# Designing an antibody Fv against antitoxin HicB

The target is antitoxin HicB from Pseudomonadota: MRYPIEVFWSEEDEGYIAVAPDLPGASAWGKTEAGAIKELRTAVELWIKAAKKVGNPIPKPSDRSDVNYSGKFLMRVPRRLHAELAHAAKSQGISLNQYVLYLLTKGHGERAKRAA

The starting Fv, with heavy (HC) and light (LC) chains each numbered sequentially: VH: QVQLVQSGAEVKKPGASVKVSCKGSGYRFIYFLIHWVRQAPGQRLEWIGEINPYQGLTKYNQKFKGRVTLTVDISASTAYMELSSLRSEDTAVYYCARGFSSLSRGLRIWGQGTLVTVSS VL: DVVMTQSPLSLPVTPGEPASISCRSSQSLLDSKGNNLLNWYLQKPGQSPQLLIYGASDRASGVPDRFSGSGSGTDFTLKISRVEAEDVGVYYCMQLLHYPFTFGQGTKVEIK

A model of the two together, with the target as the first chain:
């Protein structure tokens, strides 16, 4: 599994939680750190399978240089563009945020390849 | 402190809609599923559906086909369950619960429940 | 839909005596990795369900040793070795392998 993993103790779940930060919604629990990671491999497979089935983009694995960024920022866009993005997201059965993430990921990846 | 806090009790007439909220706090909301479960008075628990907050993907119990909609407001860390065309048999306590995408653990963290009463 | 059938539906017990609850599934609950995706919950009056057992046999943290789960495939059992007053409530089995996820009818455990 190429994706970075976070593993941490949860008092409320009384066990270890493992997540893949690049794949929000991929999460697992275990009595031990190793057990949580083992379950997370299944969760990542299911996450990717679901994304492929509906045509959602699959994020690239991050590197350690992104640890200082929250992954949240504010954008202000023209009202017409906002409406167009919202309609497109709804027609695909996904959130506006997910659709915008898809477009940003696709566009950034294509630009990075050309600049290389 | 991981918590799921639900909106307050609702009284509705047949044919109306209800939208119950479930606010998650104390954890990174988008990494976990939200399940919805209901319980009519004196009846067994009944699974309604689940939503992946980030992917927006849902799975529904077919019993509620066309009447239930699960949504999320990620910026508010809040999941919503909307049930339309209400009938008297929809009178129940509605729960949200946090789930992992790996199903082996089950549902440990539950909201406090929201009573929805459907009466003339 | 997978039908979950509990027996008995009502279980009056004398404090200090054992209790046993059966749960049967209309389909196997073994996944491809050999895990039984069956949970047991206790619901006390006015409360949300409380997870007792996951994976058919693993106690959730904080659950007393007097609770044990067993079984595989389609037949599962919850045992309470010595019932205490705090154990009263309705016990549910739940399967999490086949959509839609389904619960048993519940077994009401009460002190006689």
């Amino acid at each position: 599994m190429r994706y970075p993993i976070e593993v941490f103790w949860s008092e409320e779940d009384e066990g270890y939680i493992a997540v893949a930060p690049d794949l929000p919604g991929a999460s697992a629990w275990g009595k031990t750190e190793a057990g949580a990671i083992k379950e997370l491999r299944t969760a990542v497979e299911l996450w990717i399978k679901a994304a492929k089935k509906v045509g959602n983009p699959i994020p690239k694995p991050s590197d350690r240089s992104d640890v200082n960024y929250s992954g949240k920022f504010l954008m202000r866009v023209p009202r017409r563009l906002h409406a167009e993005l919202a309609h497109a997201a709804k027609s695909q059965g996904i959130s506006l945020n997910q659709y915008v993430l898809y477009l940003l990921t696709k566009g950034h990846g294509e630009r990075a390849k050309r600049a290389a | 402190q991981v918590q799921l806090v639900q909106s307050g009790a609702e009284v509705k007439k047949p044919g109306a809609s209800v939208k119950v909220s479930c606010k998650g706090s104390g954890y990174r909301f988008i990494y976990f599923l939200i399940h919805w479960v209901r319980q009519a008075p004196g009846q067994r628990l009944e699974w309604i559906g689940e939503i992946n907050p980030y992917q927006g993907l849902t799975k529904y119990n077919q019993k509620f086909k066309g009447r239930v909609t699960l949504t999320v407001d990620i910026s508010a860390s809040t999941a919503y369950m909307e049930l339309s065309s209400l009938r008297s048999e929809d009178t129940a306590v509605y729960y949200c619960a946090r789930g992992f995408s790996s199903l082996s653990r089950g549902l440990r963290i539950w909201g406090q429940g929201t009573l929805v009463t459907v009466s003339s | 839909d997978v039908v979950m059938t509990q027996s008995p539906l009502s279980l009056p017990v004398t404090p200090g005596e054992p209790a046993s609850i059966s749960c049967r599934s209309s389909q196997s609950l073994l996944d491809s990795k050999g895990n039984n995706l069956l949970n047991w919950y206790l619901q006390k009056p006015g409360q949300s369900p409380q997870l007792l057992i996951y994976g058919a046999s693993d106690r959730a943290s904080g659950v007393p040793d007097r609770f044990s789960g067993s079984g595989s495939g389609t037949d599962f059992t919850l045992k309470i070795s010595r019932v205490e007053a705090e154990d009263v409530g309705v016990y549910y089995c739940m399967q999490l392998l086949h959509y839609p996820f389904t619960f048993g009818q519940g077994t009401k455990v009460e002190i006689k």

All structures and binding effects here are computed rather than measured, so they may be mistaken.

## CDR-H3 and the surrounding surface

Round 1 changes HC arginine 98 to lysine and HC phenylalanine 100 to tryptophan, both in CDR-H3, and is predicted to impair binding. Originally, HC Arg98 forms a salt bridge with target Asp13, while HC Phe100 rests on target Ile17, Ser27, Ala28 and Trp29. The variant cannot be placed reliably, so lysine's shorter reach and tryptophan's bulk are only possible causes. The starting design remains the template, the best design so far, on which each new round builds.

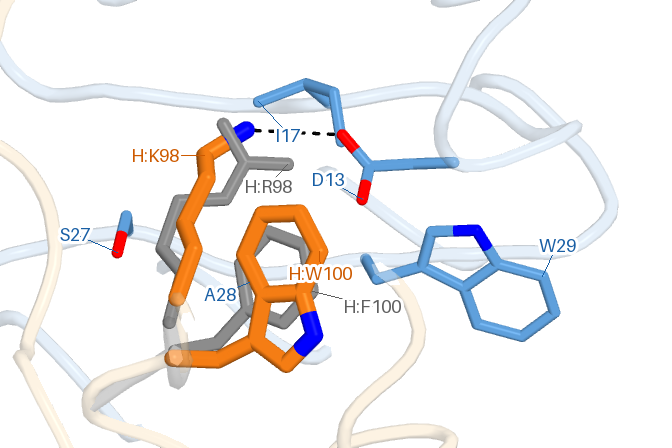
HC arginine 98 to lysine and phenylalanine 100 to tryptophan near target Asp13, Ile17 and Trp29, with old side chains gray, new ones orange and target residues blue. Dashes in these pictures mark polar contacts in a single prediction; some don't hold up in repeat predictions, and the text doesn't count them.

Round 2 takes HC isoleucine 109 to valine in CDR-H3 and LC tyrosine 54 to histidine in the framework. The predicted effect is neutral. HC Val109 grazes target Glu12 and Asp13 as isoleucine does, and LC His54 keeps the contact with target Trp29, suggesting that a smaller ring can serve here. Neither replacement is kept.

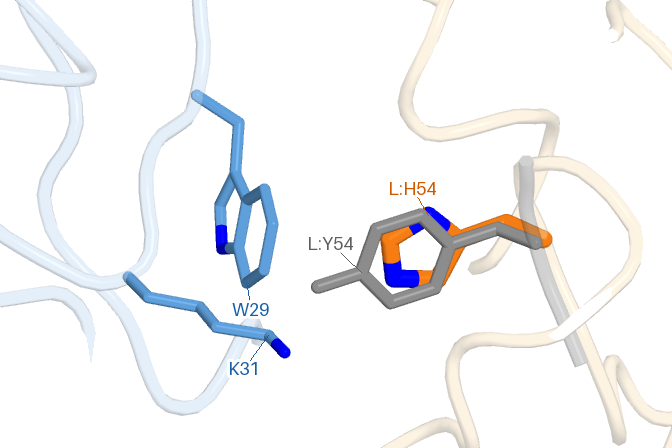
LC tyrosine 54 to histidine beside target Trp29 and Lys31.

In round 3, HC glutamine 55 to methionine and HC glycine 56 to histidine, both in CDR-H2, leave predicted binding about the same. Methionine retains glutamine's packing against target Trp47 and adds target Ala51, while histidine brushes target Ile94, where glycine has no lasting partner. The extra contacts bring no evident benefit, and the template stands.

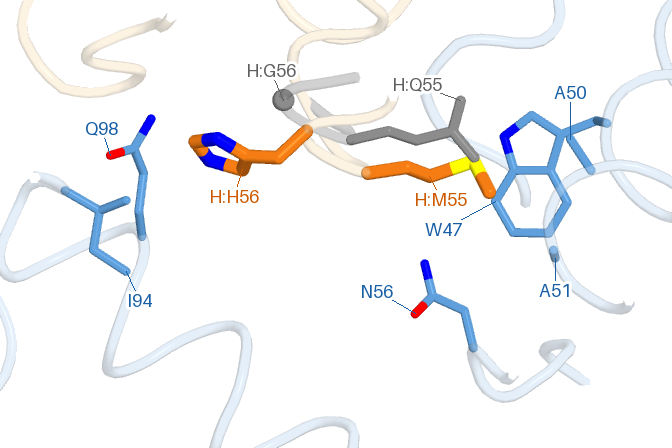
HC glutamine 55 to methionine and glycine 56 to histidine with target Trp47, Ala51 and Ile94.

Round 4 combines HC proline 53 to threonine in CDR-H2 with HC arginine 105 to leucine in CDR-H3, and the modelled interface improves. Leucine gives up arginine's hydrogen bond to the target Asp13 backbone but lies against both target Asp13 and Trp29. HC position 53 has no steady contact in either form.

Elsewhere, HC Asn52, Gln55 and Ser104 gain hydrogen bonds to the backbones of target Gly25, Trp47 and Trp29 respectively, while HC Ser102 loses its bond to target Glu39. Removing proline may let CDR-H2 settle differently, though the two effects cannot be separated. Both replacements enter the template.

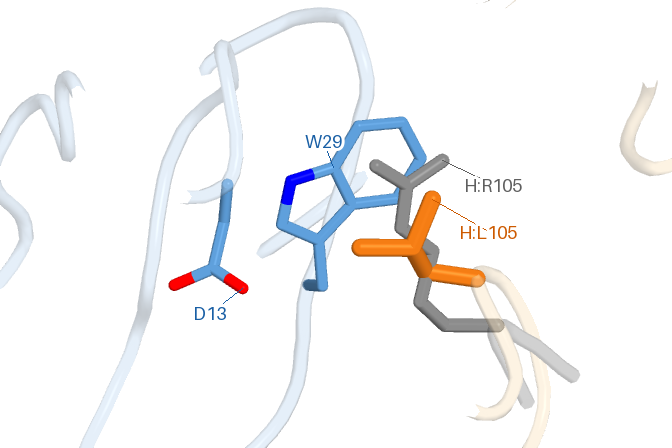
HC arginine 105 to leucine next to target Asp13 and Trp29.

## The target strand around Ser27

Round 5 changes HC serine 101 to arginine and HC leucine 105 to isoleucine in CDR-H3, which is expected to make little difference. The serine hydroxyl bonds to the backbone of target Gly25 and Ser27. Arginine loses those bonds but keeps the main-chain pairing with target Ser27 and reaches target Leu46, perhaps in compensation. HC Ile105 retains target Trp29 but lets go of Asp13. The template is unchanged.

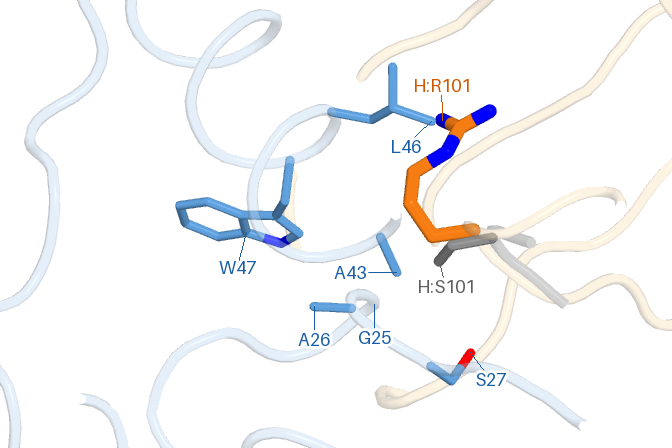
HC serine 101 to arginine among target Gly25, Ser27, Ala43 and Leu46.

Round 6 tries HC serine 101 to tyrosine alone, and the predicted effect is negative. The ring contacts target Gly25, Ala43, Leu46 and Trp47, but serine's side-chain hydrogen bonds disappear. CDR-H2 also suffers: HC Asn52 and Gln55 lose their bonds to the target backbone, and HC Tyr54 leaves target Trp47. A rigid ring may crowd the neighbouring loop more than a flexible arginine does. Serine stays.

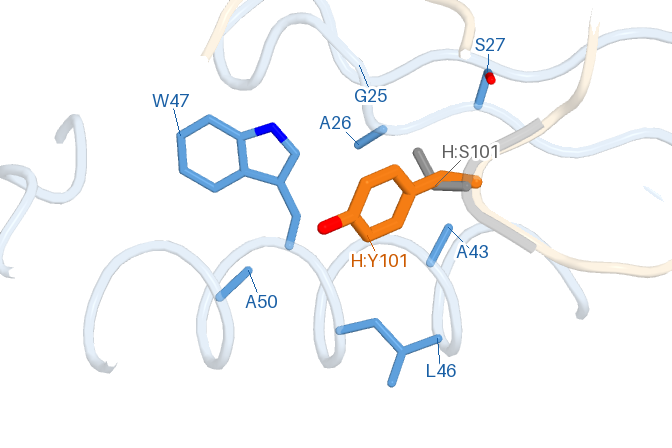
HC serine 101 to tyrosine near target Gly25, Leu46 and Trp47, with the old binder superimposed on the new pose.

In round 7, HC tyrosine 31 to glutamate in CDR-H1 accompanies HC phenylalanine 100 to isoleucine. The modelled interface deteriorates sharply. In the template, HC Tyr31 covers target Val19, Pro21 and Pro24, and HC Phe100 spans target Asp13, Ile17 and Ser27 through Trp29. The variant has no trustworthy pose and is dropped. Plausibly, removing two rings and bringing a charge to a nonpolar patch undermines the central packing.

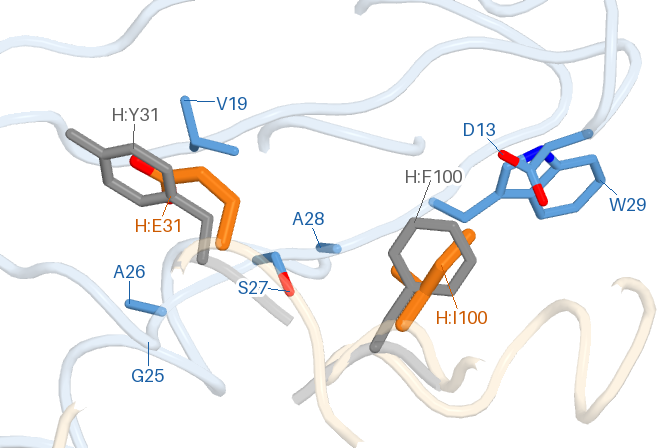
HC tyrosine 31 to glutamate and phenylalanine 100 to isoleucine, laid onto the earlier pose near target Val19, Ser27 and Trp29.

Round 8, HC leucine 33 to glutamine in CDR-H1 with HC serine 101 to asparagine, is expected to hurt. Glutamine loses leucine's faint contact with target Gly25. Asparagine bonds to the backbone of target Ser27 and Ala43, but the main-chain pairing with Ser27 is gone, as are the bonds from HC positions 101 and 52 to target Gly25. The new polar contacts seem a poor substitute, and the pair is discarded.

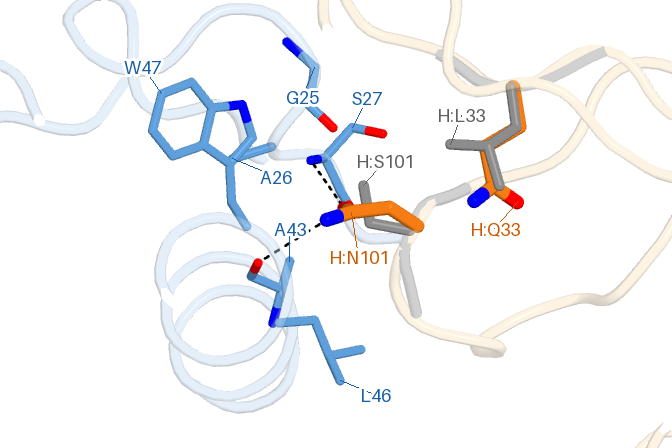
HC serine 101 to asparagine and leucine 33 to glutamine near target Gly25, Ser27 and Ala43, with the old binder overlaid on the new pose.

## CDR-H2 and the interface rim

Round 9 takes HC arginine 28 to asparagine in CDR-H1 and HC leucine 57 to alanine in CDR-H2. Together they are predicted to impair binding. Arginine's salt bridge with target Glu6 vanishes, as does leucine's packing on the target helix at Ala50 and Val54. Neither shorter side chain finds a steady partner, so either loss could be responsible. Neither is adopted.

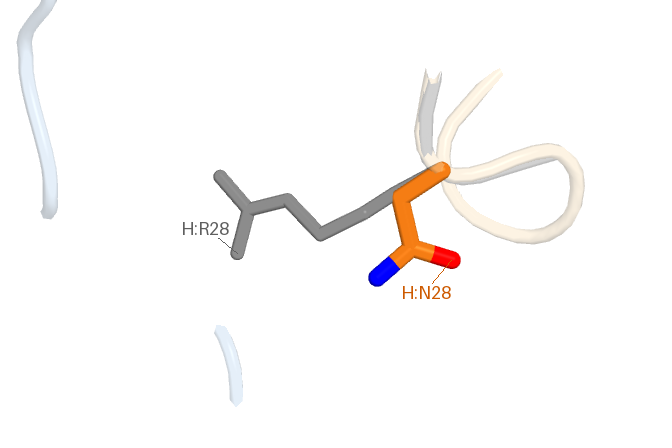
HC arginine 28 to asparagine, with the old binder overlaid on the new pose and no target residue near enough to draw.

With HC asparagine 52 to proline and HC leucine 57 to phenylalanine in round 10, the modelled interface deteriorates. Phenylalanine keeps target Ala50 and Val54 and adds Lys53, but proline cannot donate asparagine's hydrogen bond to target Gly25. HC Gln55 also switches its bond from the target Trp47 backbone to target Asn56, suggesting a less favorable seating of CDR-H2. The template holds.

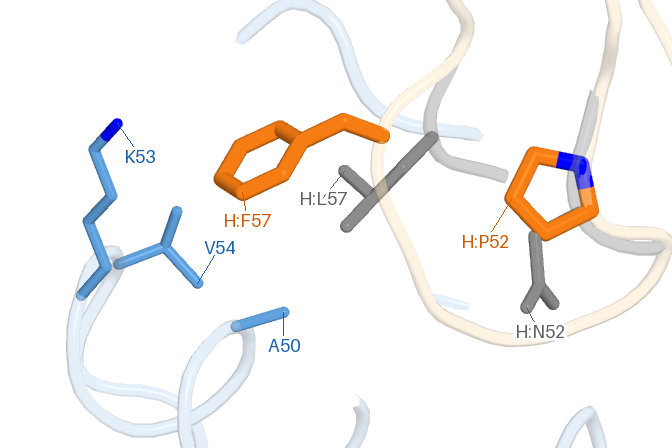
HC leucine 57 to phenylalanine and asparagine 52 to proline with target Ala50, Lys53 and Val54, the old binder overlaid on the new pose.

Round 11 pairs HC glutamine 55 to threonine with HC serine 101 to alanine, and the predicted effect is negative. Threonine still touches target Trp47 and alanine still touches target Ala43, but both positions lose their side-chain bonds to the target backbone. HC Asn52 loses its bond too. Packing alone apparently cannot cover the deficit, and the pair is set aside.

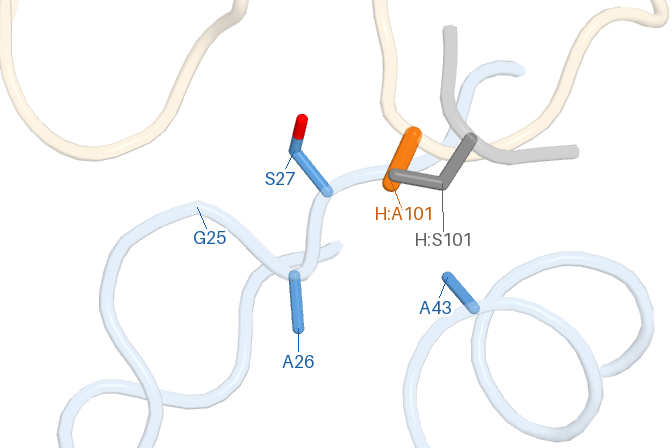
HC serine 101 to alanine beside target Gly25, Ser27 and Ala43.

Round 12 changes HC tyrosine 54 to methionine in CDR-H2 and HC isoleucine 109 to histidine, a combination expected to hurt. Tyrosine bridges target Pro24 and Trp47, whereas methionine meets target Pro24 and Tyr102. Histidine adds hydrogen bonds to target Glu12 and Asp13, but HC Val2 loses its bond to that glutamate and HC Ile30 comes off target Pro24. The losses may outweigh the gains, and neither replacement is retained.

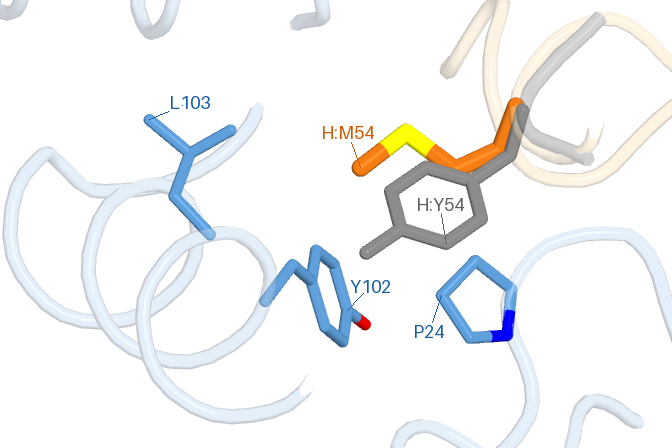
HC tyrosine 54 to methionine near target Pro24 and Tyr102, with the old binder overlaid on the new pose.

Round 13 brings HC leucine 57 to isoleucine together with LC aspartate 31 to asparagine in CDR-L1, and is predicted to improve binding. Isoleucine meets the same target Ala50 and Val54, while LC position 31 has no stable contact before or after. In CDR-H3, HC Ser102 and Ser104 gain packing on target Glu39 and Trp29 respectively, and HC Ser101 leaves target Ala43. These shifts do not clearly explain the gain or assign it to either replacement. Both join the template.

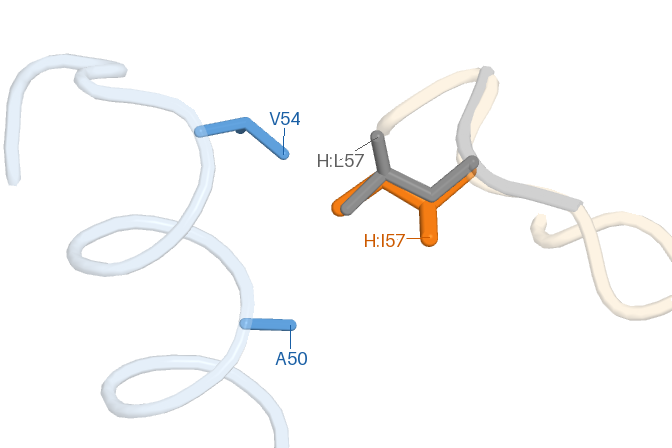
HC leucine 57 to isoleucine at target Ala50 and Val54, with the old binder overlaid on the new pose.

## The CDR-H3 base, the target Pro24 patch and CDR-L1

Round 14 makes one replacement, HC glycine 99 to serine in CDR-H3, and the predicted effect is positive. Glycine only skims target Ser27, and serine has no steady target contact. HC Arg108 gains a salt bridge with target Asp13, although HC Val2 and Tyr31 lose hydrogen bonds and HC Phe32 leaves target Ile17. The benefit is probably indirect, perhaps because serine restricts the loop's flexibility. HC Ser99 is carried forward.

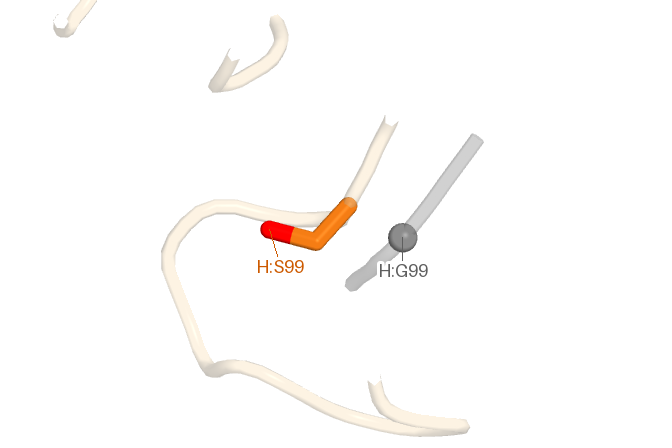
HC glycine 99 to serine, with no target residue close enough to show.

In round 15, HC tyrosine 54 to leucine and HC glutamine 55 to glutamate are predicted to impair binding severely. Both original residues engage target Trp47. Leucine keeps only target Pro24, and glutamate, lacking glutamine's amide donor, makes no lasting contact. HC Asn52 also loses its bond to target Gly25, and HC Ile57 leaves target Val54. Much of CDR-H2 appears to loosen, and the template is left as it is.

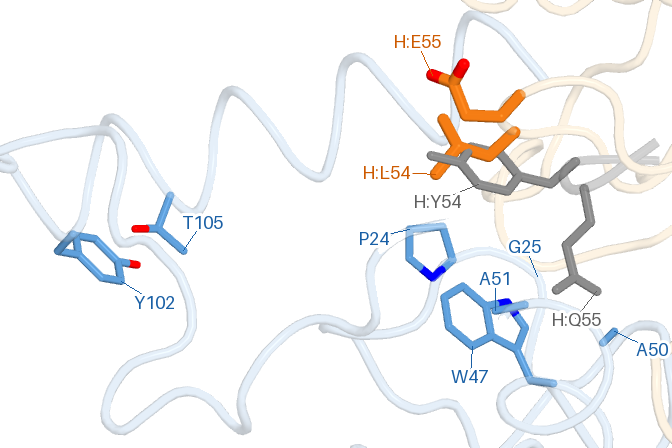
HC tyrosine 54 to leucine and glutamine 55 to glutamate around target Pro24, Gly25 and Trp47.

Round 16 changes HC isoleucine 30 to leucine and HC tyrosine 31 to leucine in CDR-H1. The modelled interface deteriorates. HC position 30 loses its packing on target Pro24 and its main-chain bond with target Gly25. HC Leu31 still reaches target Val19 but misses Pro21 and Pro24, suggesting that hydrophobicity is insufficient without a matching shape. Both replacements are dropped.

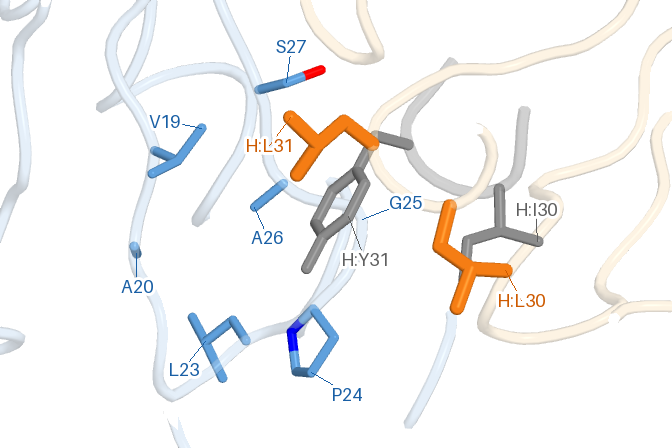
HC isoleucine 30 to leucine and tyrosine 31 to leucine with target Val19, Pro24 and Gly25.

Round 17 tests LC asparagine 35 to lysine in CDR-L1, with essentially no predicted change. Asparagine has no steady target partner, and lysine only grazes target Glu39. The charges are complementary, but no salt bridge forms, and the replacement is not kept.

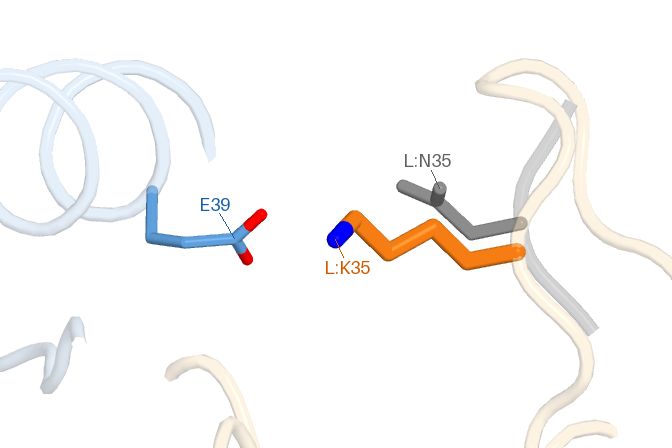
LC asparagine 35 to lysine near target Glu39.

## The whole interface

The best design overall is the template from round 14, predicted to bind far better than the start. It carries HC proline 53 to threonine, leucine 57 to isoleucine, glycine 99 to serine and arginine 105 to leucine, plus LC aspartate 31 to asparagine. Its interface is modelled with confidence.

Its sequence is: VH: QVQLVQSGAEVKKPGASVKVSCKGSGYRFIYFLIHWVRQAPGQRLEWIGEINTYQGITKYNQKFKGRVTLTVDISASTAYMELSSLRSEDTAVYYCARSFSSLSLGLRIWGQGTLVTVSS VL: DVVMTQSPLSLPVTPGEPASISCRSSQSLLNSKGNNLLNWYLQKPGQSPQLLIYGASDRASGVPDRFSGSGSGTDFTLKISRVEAEDVGVYYCMQLLHYPFTFGQGTKVEIK

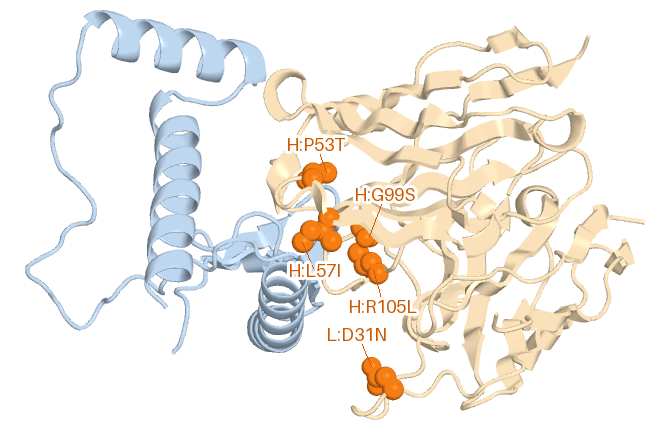
The final complex, with the target pale blue, the binder pale orange and side chains that differ from the start as orange spheres.

The predictions favor a binder that hydrogen-bonds to the target backbone from Gly25 to Trp29, using the main chain of HC Ile30, Ser101 and Ser102 and the small polar side chains of HC Asn52, Ser101 and Ser104. At HC position 101, only the arginine variant holds level, and it includes a second replacement.

Around these bonds, the models favor aromatic rings: HC Tyr31 on target Val19, Pro21 and Pro24, HC Tyr54 between target Pro24 and Trp47, and HC Phe100 on target Ile17 and Trp29. The target helix is matched by an amide at HC position 55 and a branched aliphatic side chain at 57, while HC Leu105 and LC Tyr54 cover target Trp29. Salt bridges link HC Arg28 to target Glu6, HC Arg98 and Arg108 to target Asp13, and LC Asp58 to target Lys31.

The predictions argue against replacing the three HC rings, putting glutamate beside the nonpolar patches or crowding HC position 101 with tyrosine, although most of this evidence comes from paired replacements. They also favor attention to loop residues with no steady target contact, since every predicted gain includes one and HC Ser99 delivers a gain on its own.